# Side-chain swaps in a nanobody against acylphosphatase

The target was a metazoan acylphosphatase: MANNEKLTTVDYEVFGRVQGVFFRKYTQAEGKKLGLVGWVQNTEQGTVRGQLQGPNCKIQAMKAWLKNKGSPKSRIDKAEFSNEKDIQKLVFEDFTVRK

The starting nanobody, numbered sequentially like the target, was: QVQLQESGGGLVQAGGSLRLSCAASGFTLSRYAMGWYRQAPGKEREFVAWILSSGITIYADSVKGRFTISRDNAKNTVYLQMNSLKPEDTAVYYCARHVSRRGGYYDYWGQGTQVTVSS

Predicted structure:
């Protein structure tokens, strides 16, 4: 049964000590390593948010990294995910850090 | 000048309720994400709840459904309503203001208020 390379999009927001600890840089690096596209951004509320797109299995791996690991100096209080759904094609071409 | 003052802690029987308050001065509380954390003896401080400036709330799994974070902008105060309390909720509870900046640290903590849940 081939039919398992479904593409998934998901939005995320990470709460905790996640700004000023290179979190965006490490998120970009991990996303790229997993072959994901999307973006990551600091918010004015002290959180990090973004979007992930790619193969579902890689999306789930990235979600686990955002929940449990993050950058070396970060503390992740909570990772929230929303708007998770199948998509037919990627909207982004790279994994960017937004300001 | 920026101050956070927690109150409302105390001794309560298991199954009971308490409401903690965190009165803020020196800043407009509603413009920041605010949080509650707790530290039990011999354990690391742990996350309990966040309230974003938008009003969106986030909870640790261990308290979801039992605790509610809220705020009253007119009183410049954030609250933690704790229901169905268990002995494992025993801890010093801290209010915190979350600040986004390079360097990435919480700007201010309160002094904490003790909550003790007896069986």
């Amino acid at each position: 049964m081939a039919n398992n390379e479904k593409l998934t999009t998901v939005d995320y927001e990470v709460f905790g000590r996640v700004q000023g600890v290179f979190f965006r840089k490490y998120t970009q690096a991990e996303g790229k390593k997993l072959g994901l596209v999307g973006w990551v951004q600091n918010t004015e509320q002290g959180t990090v948010r973004g979007q992930l797109q790619g193969p579902n299995c890689k999306i789930q791996a990235m979600k686990a990294w955002l929940k449990n690991k993050g950058s070396p100096k970060s503390r992740i209080d909570k990772a929230e995910f929303s708007n998770e759904k199948d998509i037919q094609k990627l909207v982004f071409e790279d994994f960017t850090v937004r300001k | 000048q920026v101050q956070l003052q927690e109150s409302g802690g105390g001794l309560v029987q298991a199954g009971g309720s308490l409401r903690l308050s965190c009165a803020a001065s020196g800043f407009t509380l509603s413009r920041y994400a605010m949080g509650w954390y707790r530290q039990a003896p011999g354990k690391e401080r742990e996350f309990v709840a966040w309230i974003l400036s938008s009003g969106i709330t986030i909870y640790a799994d261990s308290v979801k459904g039992r605790f509610t974070i809220s705020r009253d902008n007119a009183k410049n105060t954030v609250y933690l309503q704790m229901n169905s309390l268990k002995p494992e909720d025993t801890a010093v509870y801290y209010c915190a203001r979350h600040v986004s900046r390079r360097g990435g640290y919480y700007d201010y903590w309160g002094q904490g208020t003790q909550v003790t849940v007896s069986s």

All structures and effects on binding were predicted by computer rather than measured.

## A33Y

The swap A33Y, in the binder's CDR1, was predicted to diminish binding greatly relative to the starting design. The alanine had only grazed target Q45, and with tyrosine the binder could not be placed reliably. There may have been too little room beside that target loop for an aromatic ring.

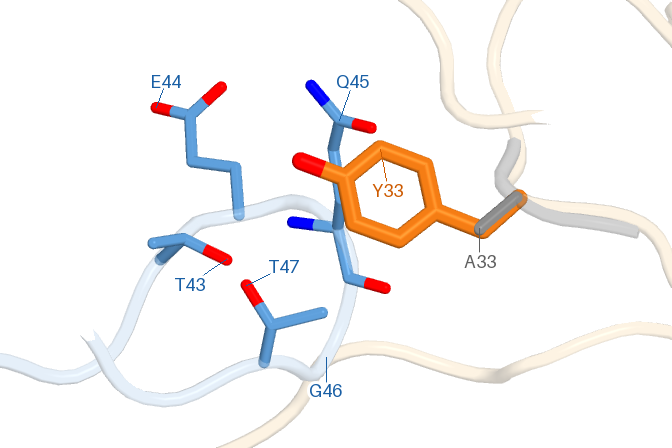
A33Y overlaid on the earlier pose, with the old side chain in gray, the new one in orange and target residues T43 to T47 in blue. Only one of the repeated predictions is pictured each time, with dashes for its possible hydrogen bonds; a bond that most other predictions lack is treated as absent in the text.

## W50T

Computed binding went down sharply with W50T in CDR2. The tryptophan had rested against target strand residues F15, G16 and T47 and hydrogen-bonded to target D77. The variant had no dependable binding geometry, probably because threonine was too small to span that surface.

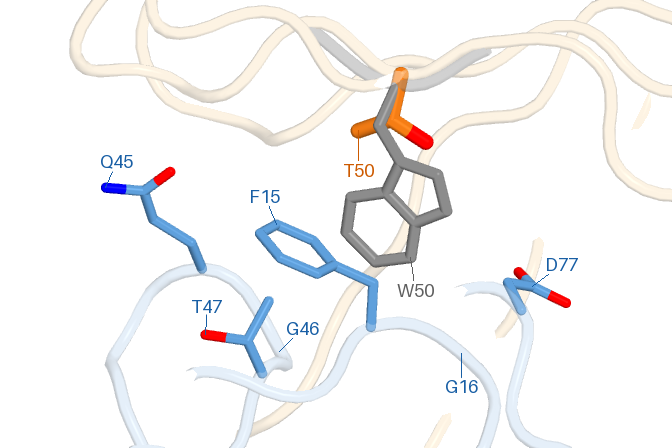
W50T superimposed on the earlier pose, near target F15, G16, T47 and D77.

## Y106W

In CDR3, Y106W was predicted to be strongly deleterious. The tyrosine had lain against target R75 and formed a hydrogen bond with it, whereas the variant gave no convincing complex. Tryptophan is bulkier and lacks the hydroxyl, so aromatic character alone was apparently insufficient.

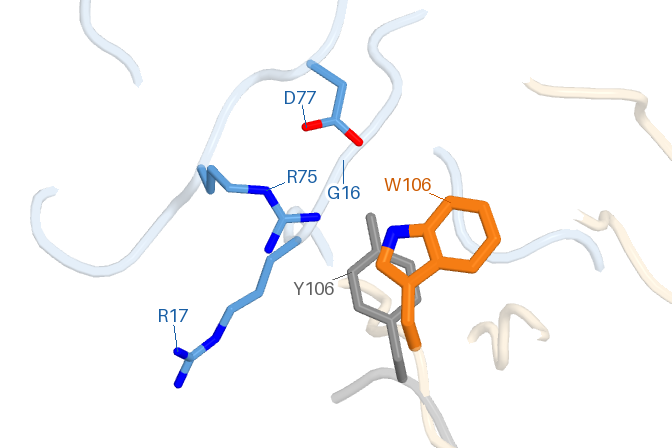
Y106W laid over the earlier pose, with target G16, R17, R75 and D77.

## L52N

The modelled interaction got much weaker with the CDR2 swap L52N. Leucine had contacted target F15 and Q45, and the variant's placement was uncertain. Asparagine is close to leucine in size, but its polar amide was presumably a poor partner for the phenyl ring.

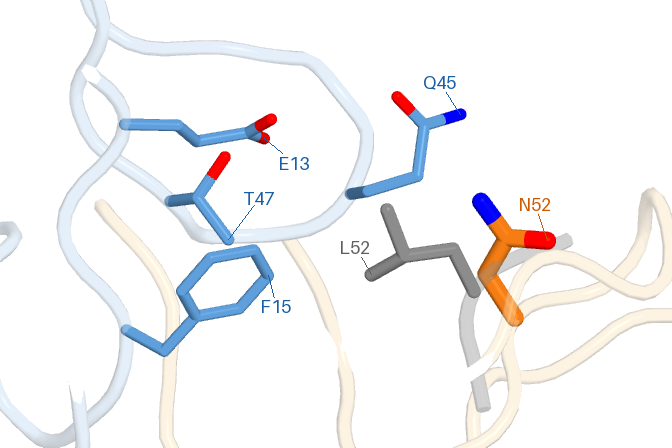
L52N beside target E13, F15, Q45 and T47.

## L52F

At the same position, L52F was predicted to destabilize the complex, though less severely. No reliable arrangement replaced the leucine's contacts with target F15 and Q45. Since phenylalanine is also hydrophobic, size and shape seemed to matter as well.

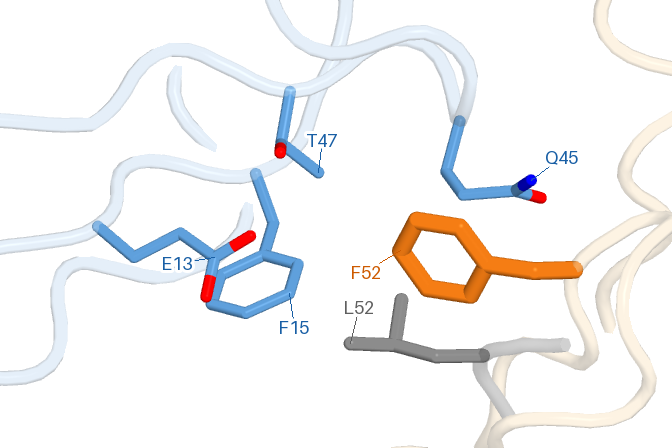
L52F with target E13, F15, Q45 and T47.

## S100T

The CDR3 swap S100T was predicted to be about neutral. Serine had leaned on target E44, while threonine touched and hydrogen-bonded to Q19 in another target loop. Either small hydroxyl side chain appeared acceptable, and the starting sequence remained the best design so far.

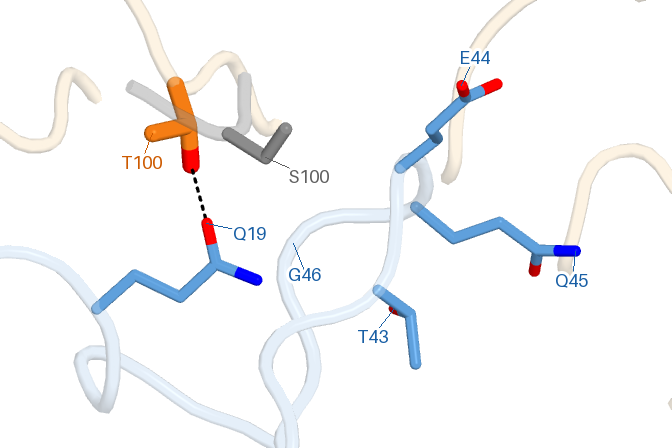
S100T near target Q19 and T43 to G46.

## Y106N

Y106N was predicted to diminish binding substantially. The variant lacked a trustworthy pose, and asparagine was probably too short to reproduce the tyrosine's packing and hydrogen bond with target R75. Together with Y106W, this suggested that the starting design relied on the combination of ring and hydroxyl.

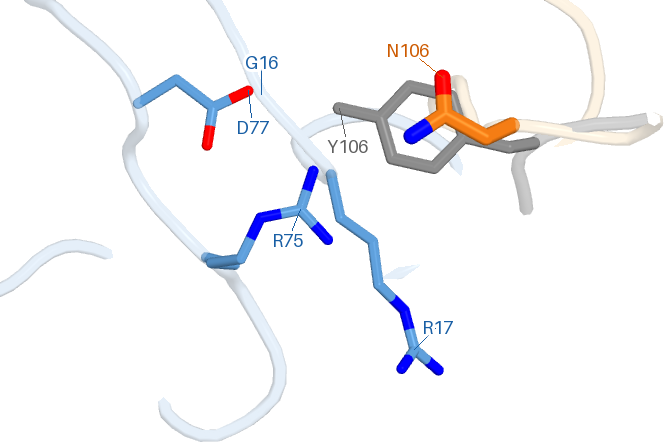
Y106N overlaid on the earlier pose, beside target G16, R17, R75 and D77.

## I58V

With I58V in CDR2, computed binding went up. Valine, one carbon smaller, retained the isoleucine's contacts with target F15, K78 and E80, and elsewhere binder Y105 gained a backbone hydrogen bond to target R17. The smaller side chain may have let the binder settle differently against the strands, although the local contacts did not explain the gain. This variant became the best design so far, and I58V was carried forward.

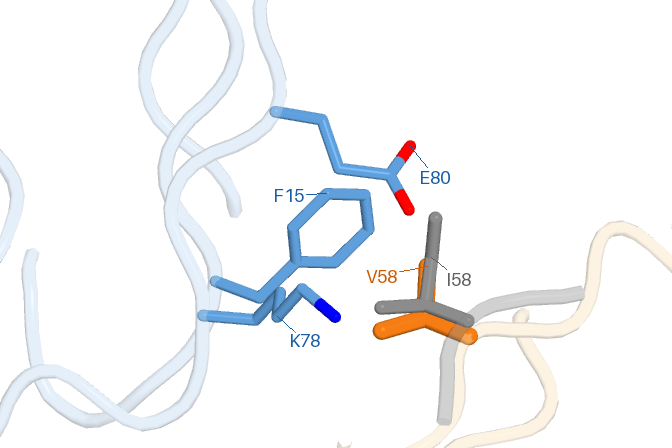
I58V alongside target F15, K78 and E80.

## W50P

Made on the I58V design, W50P was predicted to destabilize the complex severely. Tryptophan's contacts with target F15, G16, T47 and D77 gave way to an unresolved binding mode. Proline offers neither a broad ring face nor a hydrogen-bond donor, and it may also have distorted the binder's backbone.

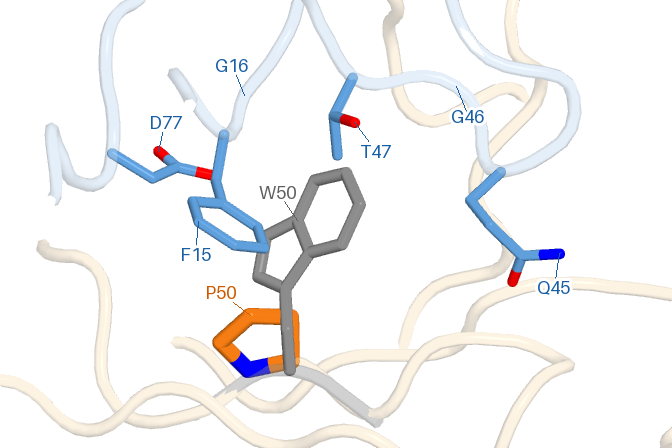
W50P superimposed on the earlier pose, with target F15, G16, T47 and D77.

## S100R

The modelled interaction got weaker with S100R. In the best design so far, the serine both touched and hydrogen-bonded to target Q19. Arginine kept a hydrogen bond but lost the packing, and the backbone bond from binder Y105 to target R17 disappeared. The long, charged side chain may have nudged CDR3 out of a position that serine and threonine allowed.

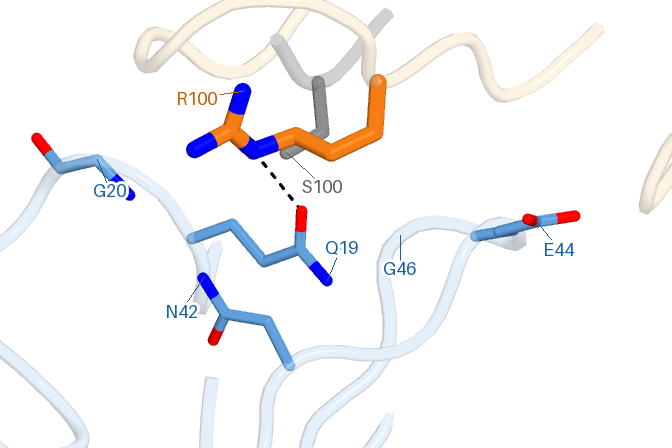
S100R among target Q19, G20, N42, E44 and G46.

## W50D

W50D was predicted to be highly deleterious. The binder could no longer be positioned with confidence. Aspartate removed the ring that had covered target F15, G16 and T47, and its negative charge was likely to repel target D77, the tryptophan's hydrogen-bond partner.

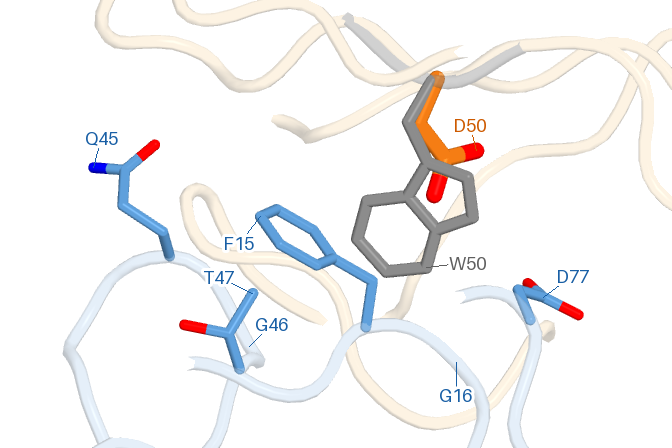
W50D laid over the earlier pose, near target F15, G16, T47 and D77.

## L52T

Computed binding went down with L52T. Where leucine had met target F15 and Q45, the variant yielded no well-defined interface. Threonine is shorter, more polar and branched nearer the backbone, so it probably supplied less of the nonpolar surface that suited the target's ring.

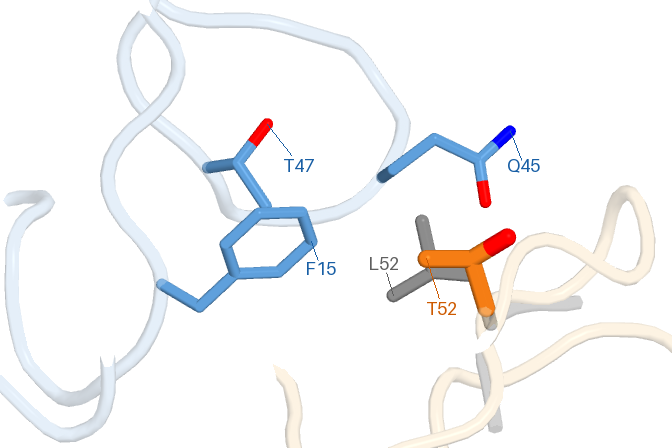
L52T next to target F15, Q45 and T47.

## D107T

The CDR3 swap D107T was predicted to boost binding greatly. In the best design so far, the aspartate formed a salt bridge with target R75, whereas threonine had no persistent partner on the target.

The new contacts arose elsewhere: binder A33 settled against target Q45, binder F47 reached target K78, and binder S100 hydrogen-bonded to the backbone of target T43. Meanwhile, binder Y105 lost its backbone bond to target R17. One interpretation was that the salt bridge had held CDR3 in a position that compromised the wider fit. D107T was carried forward with I58V.

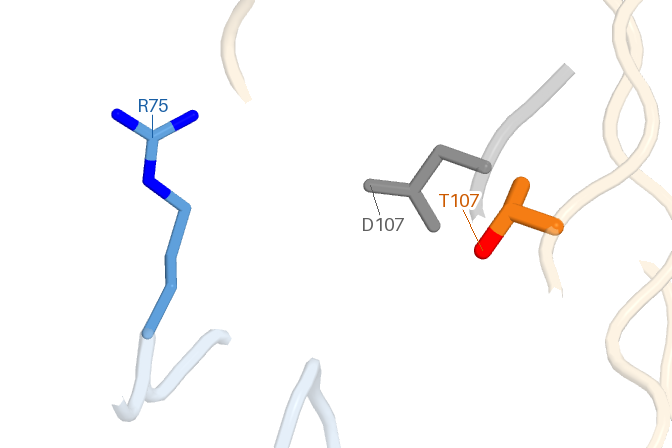
D107T shown with target R75.

## S53L

Added to these two swaps, S53L in CDR2 made the modelled interaction far weaker. Serine had hydrogen-bonded to target Q45 through both backbone and side chain. Leucine preserved the backbone bond but replaced the other with simple packing, and binder S100 lost its bond to target T43. A small polar group appeared to suit the glutamine much better than a larger hydrophobic one.

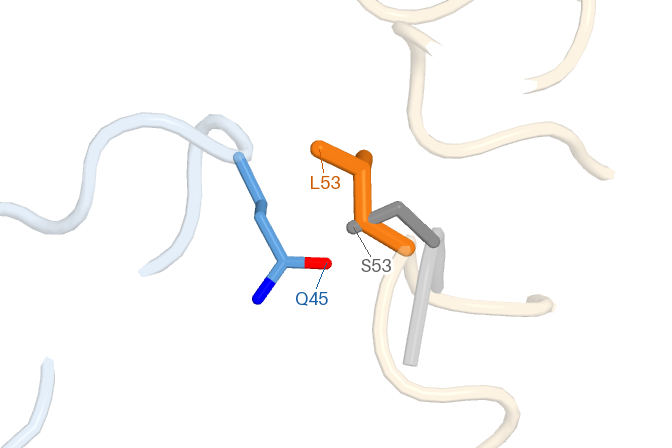
S53L beside target Q45.

## Y105L

Y105L, in CDR3, was predicted to stabilize the complex. Tyrosine had lain against target R17, Q19 and G46. Leucine kept the G46 contact and formed a backbone-to-backbone hydrogen bond with Q19, although the bond from binder S100 to target T43 was lost. Because leucine's side chain cannot hydrogen-bond, its contribution was probably to let the two main chains approach. Y105L joined I58V and D107T in the best design so far.

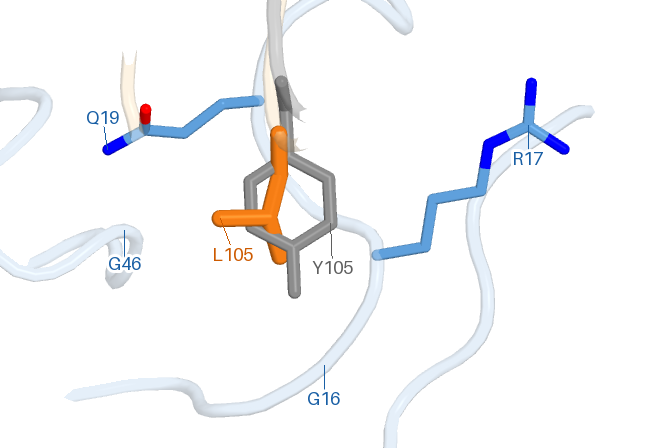
Y105L with target G16, R17, Q19 and G46.

## L52M

On that background, L52M was predicted to be deleterious. Leucine had contacted only target F15, while methionine also reached target Q45 and T47, and binder A33 lost its contact with Q45. The longer, flexible chain may have disturbed the neighbouring fit. As with asparagine, phenylalanine and threonine, the result pointed to a preference for leucine's particular nonpolar shape.

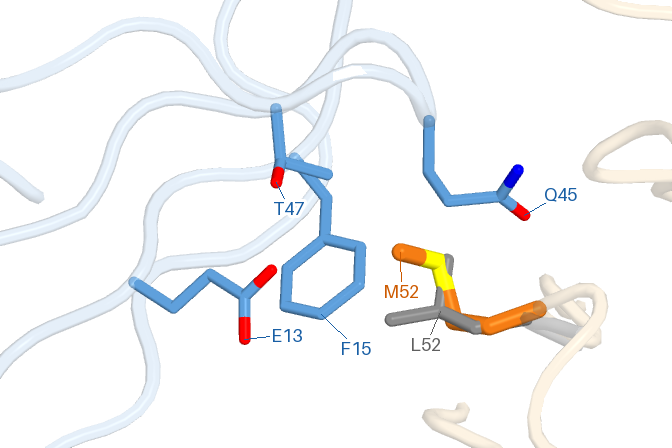
L52M near target E13, F15, Q45 and T47.

## W50Y

Computed binding went down steeply with W50Y. Although tyrosine is aromatic and can donate a hydrogen bond, no credible pose emerged. All the replacements at this position were consistent with a need for the indole's geometry, which covered target F15, G16 and T47 while presenting a donor to target D77.

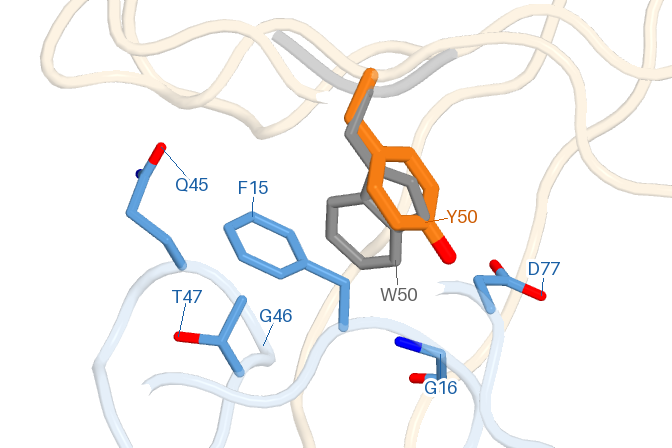
W50Y overlaid on the earlier pose, beside target F15, G16, T47 and D77.

## Y59F

The CDR2 swap Y59F left computed binding essentially unchanged. Both residues hydrogen-bonded to target K78 through the binder's backbone, which plausibly made the tyrosine hydroxyl dispensable. The swap was not retained.

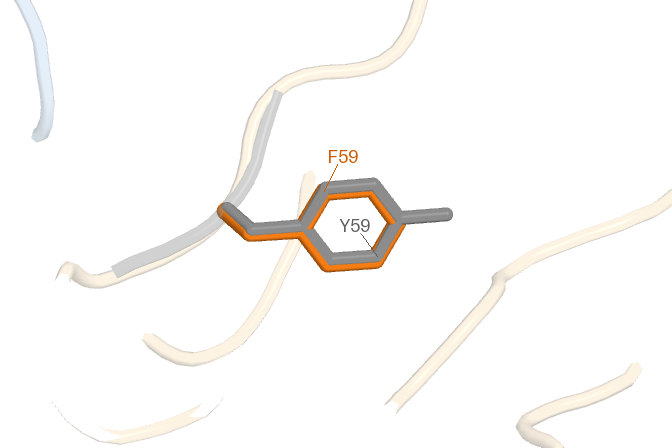
Y59F, with no target residue near enough to be drawn.

## I58V, D107T and Y105L together

The best design overall combined I58V, D107T and Y105L, and its modelled interaction was much stronger than that of the starting nanobody.

Its sequence was: QVQLQESGGGLVQAGGSLRLSCAASGFTLSRYAMGWYRQAPGKEREFVAWILSSGITVYADSVKGRFTISRDNAKNTVYLQMNSLKPEDTAVYYCARHVSRRGGLYTYWGQGTQVTVSS

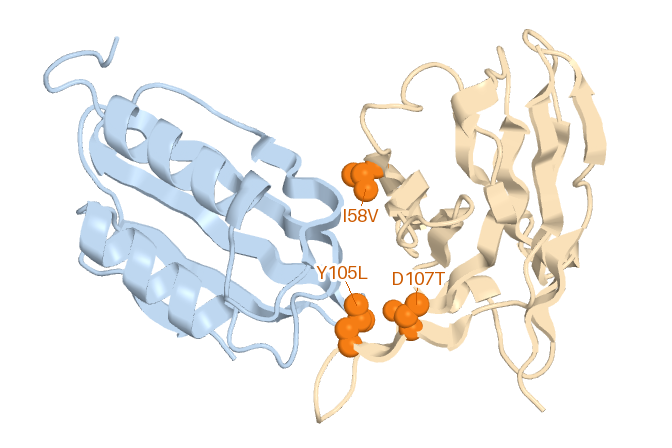
The whole final complex, with the target in pale blue, the binder in pale orange and the side chains changed by I58V, Y105L and D107T as orange spheres.

## What the predictions favored

Against the target's strands, the predictions favored closely fitted aromatic and aliphatic side chains. Binder W50, L52 and V58 gathered around target F15. Every replacement tried for W50 or L52 lowered computed binding, while valine was preferred to isoleucine at position 58. The binder's framework bordered this patch, with Y37 hydrogen-bonding to target D77, F47 lying against target D77 and K78, and D61 pairing with target K78, although none of these was varied. Binder position 59 made its contact through the backbone and accepted tyrosine or phenylalanine.

Near the target's loops, the predictions favored compact residues and hydrogen bonds. Target Q45 was met by binder A33, S53 and the backbone of R31. Target Q19 was best served by a small hydroxyl side chain at binder position 100 and leucine at 105. At binder position 107, threonine was much preferred to aspartate despite the lost salt bridge. Tyrosine was favored at 106 in the starting design, though it was not among the final design's contacts.

The changes to avoid in the binder, according to the predictions, were added bulk at 33, 53 or 100 and the tested departures from W50, L52 and Y106. Extra contacts at a swapped residue did not ensure stronger computed binding, and each beneficial swap came with changes elsewhere in the interface.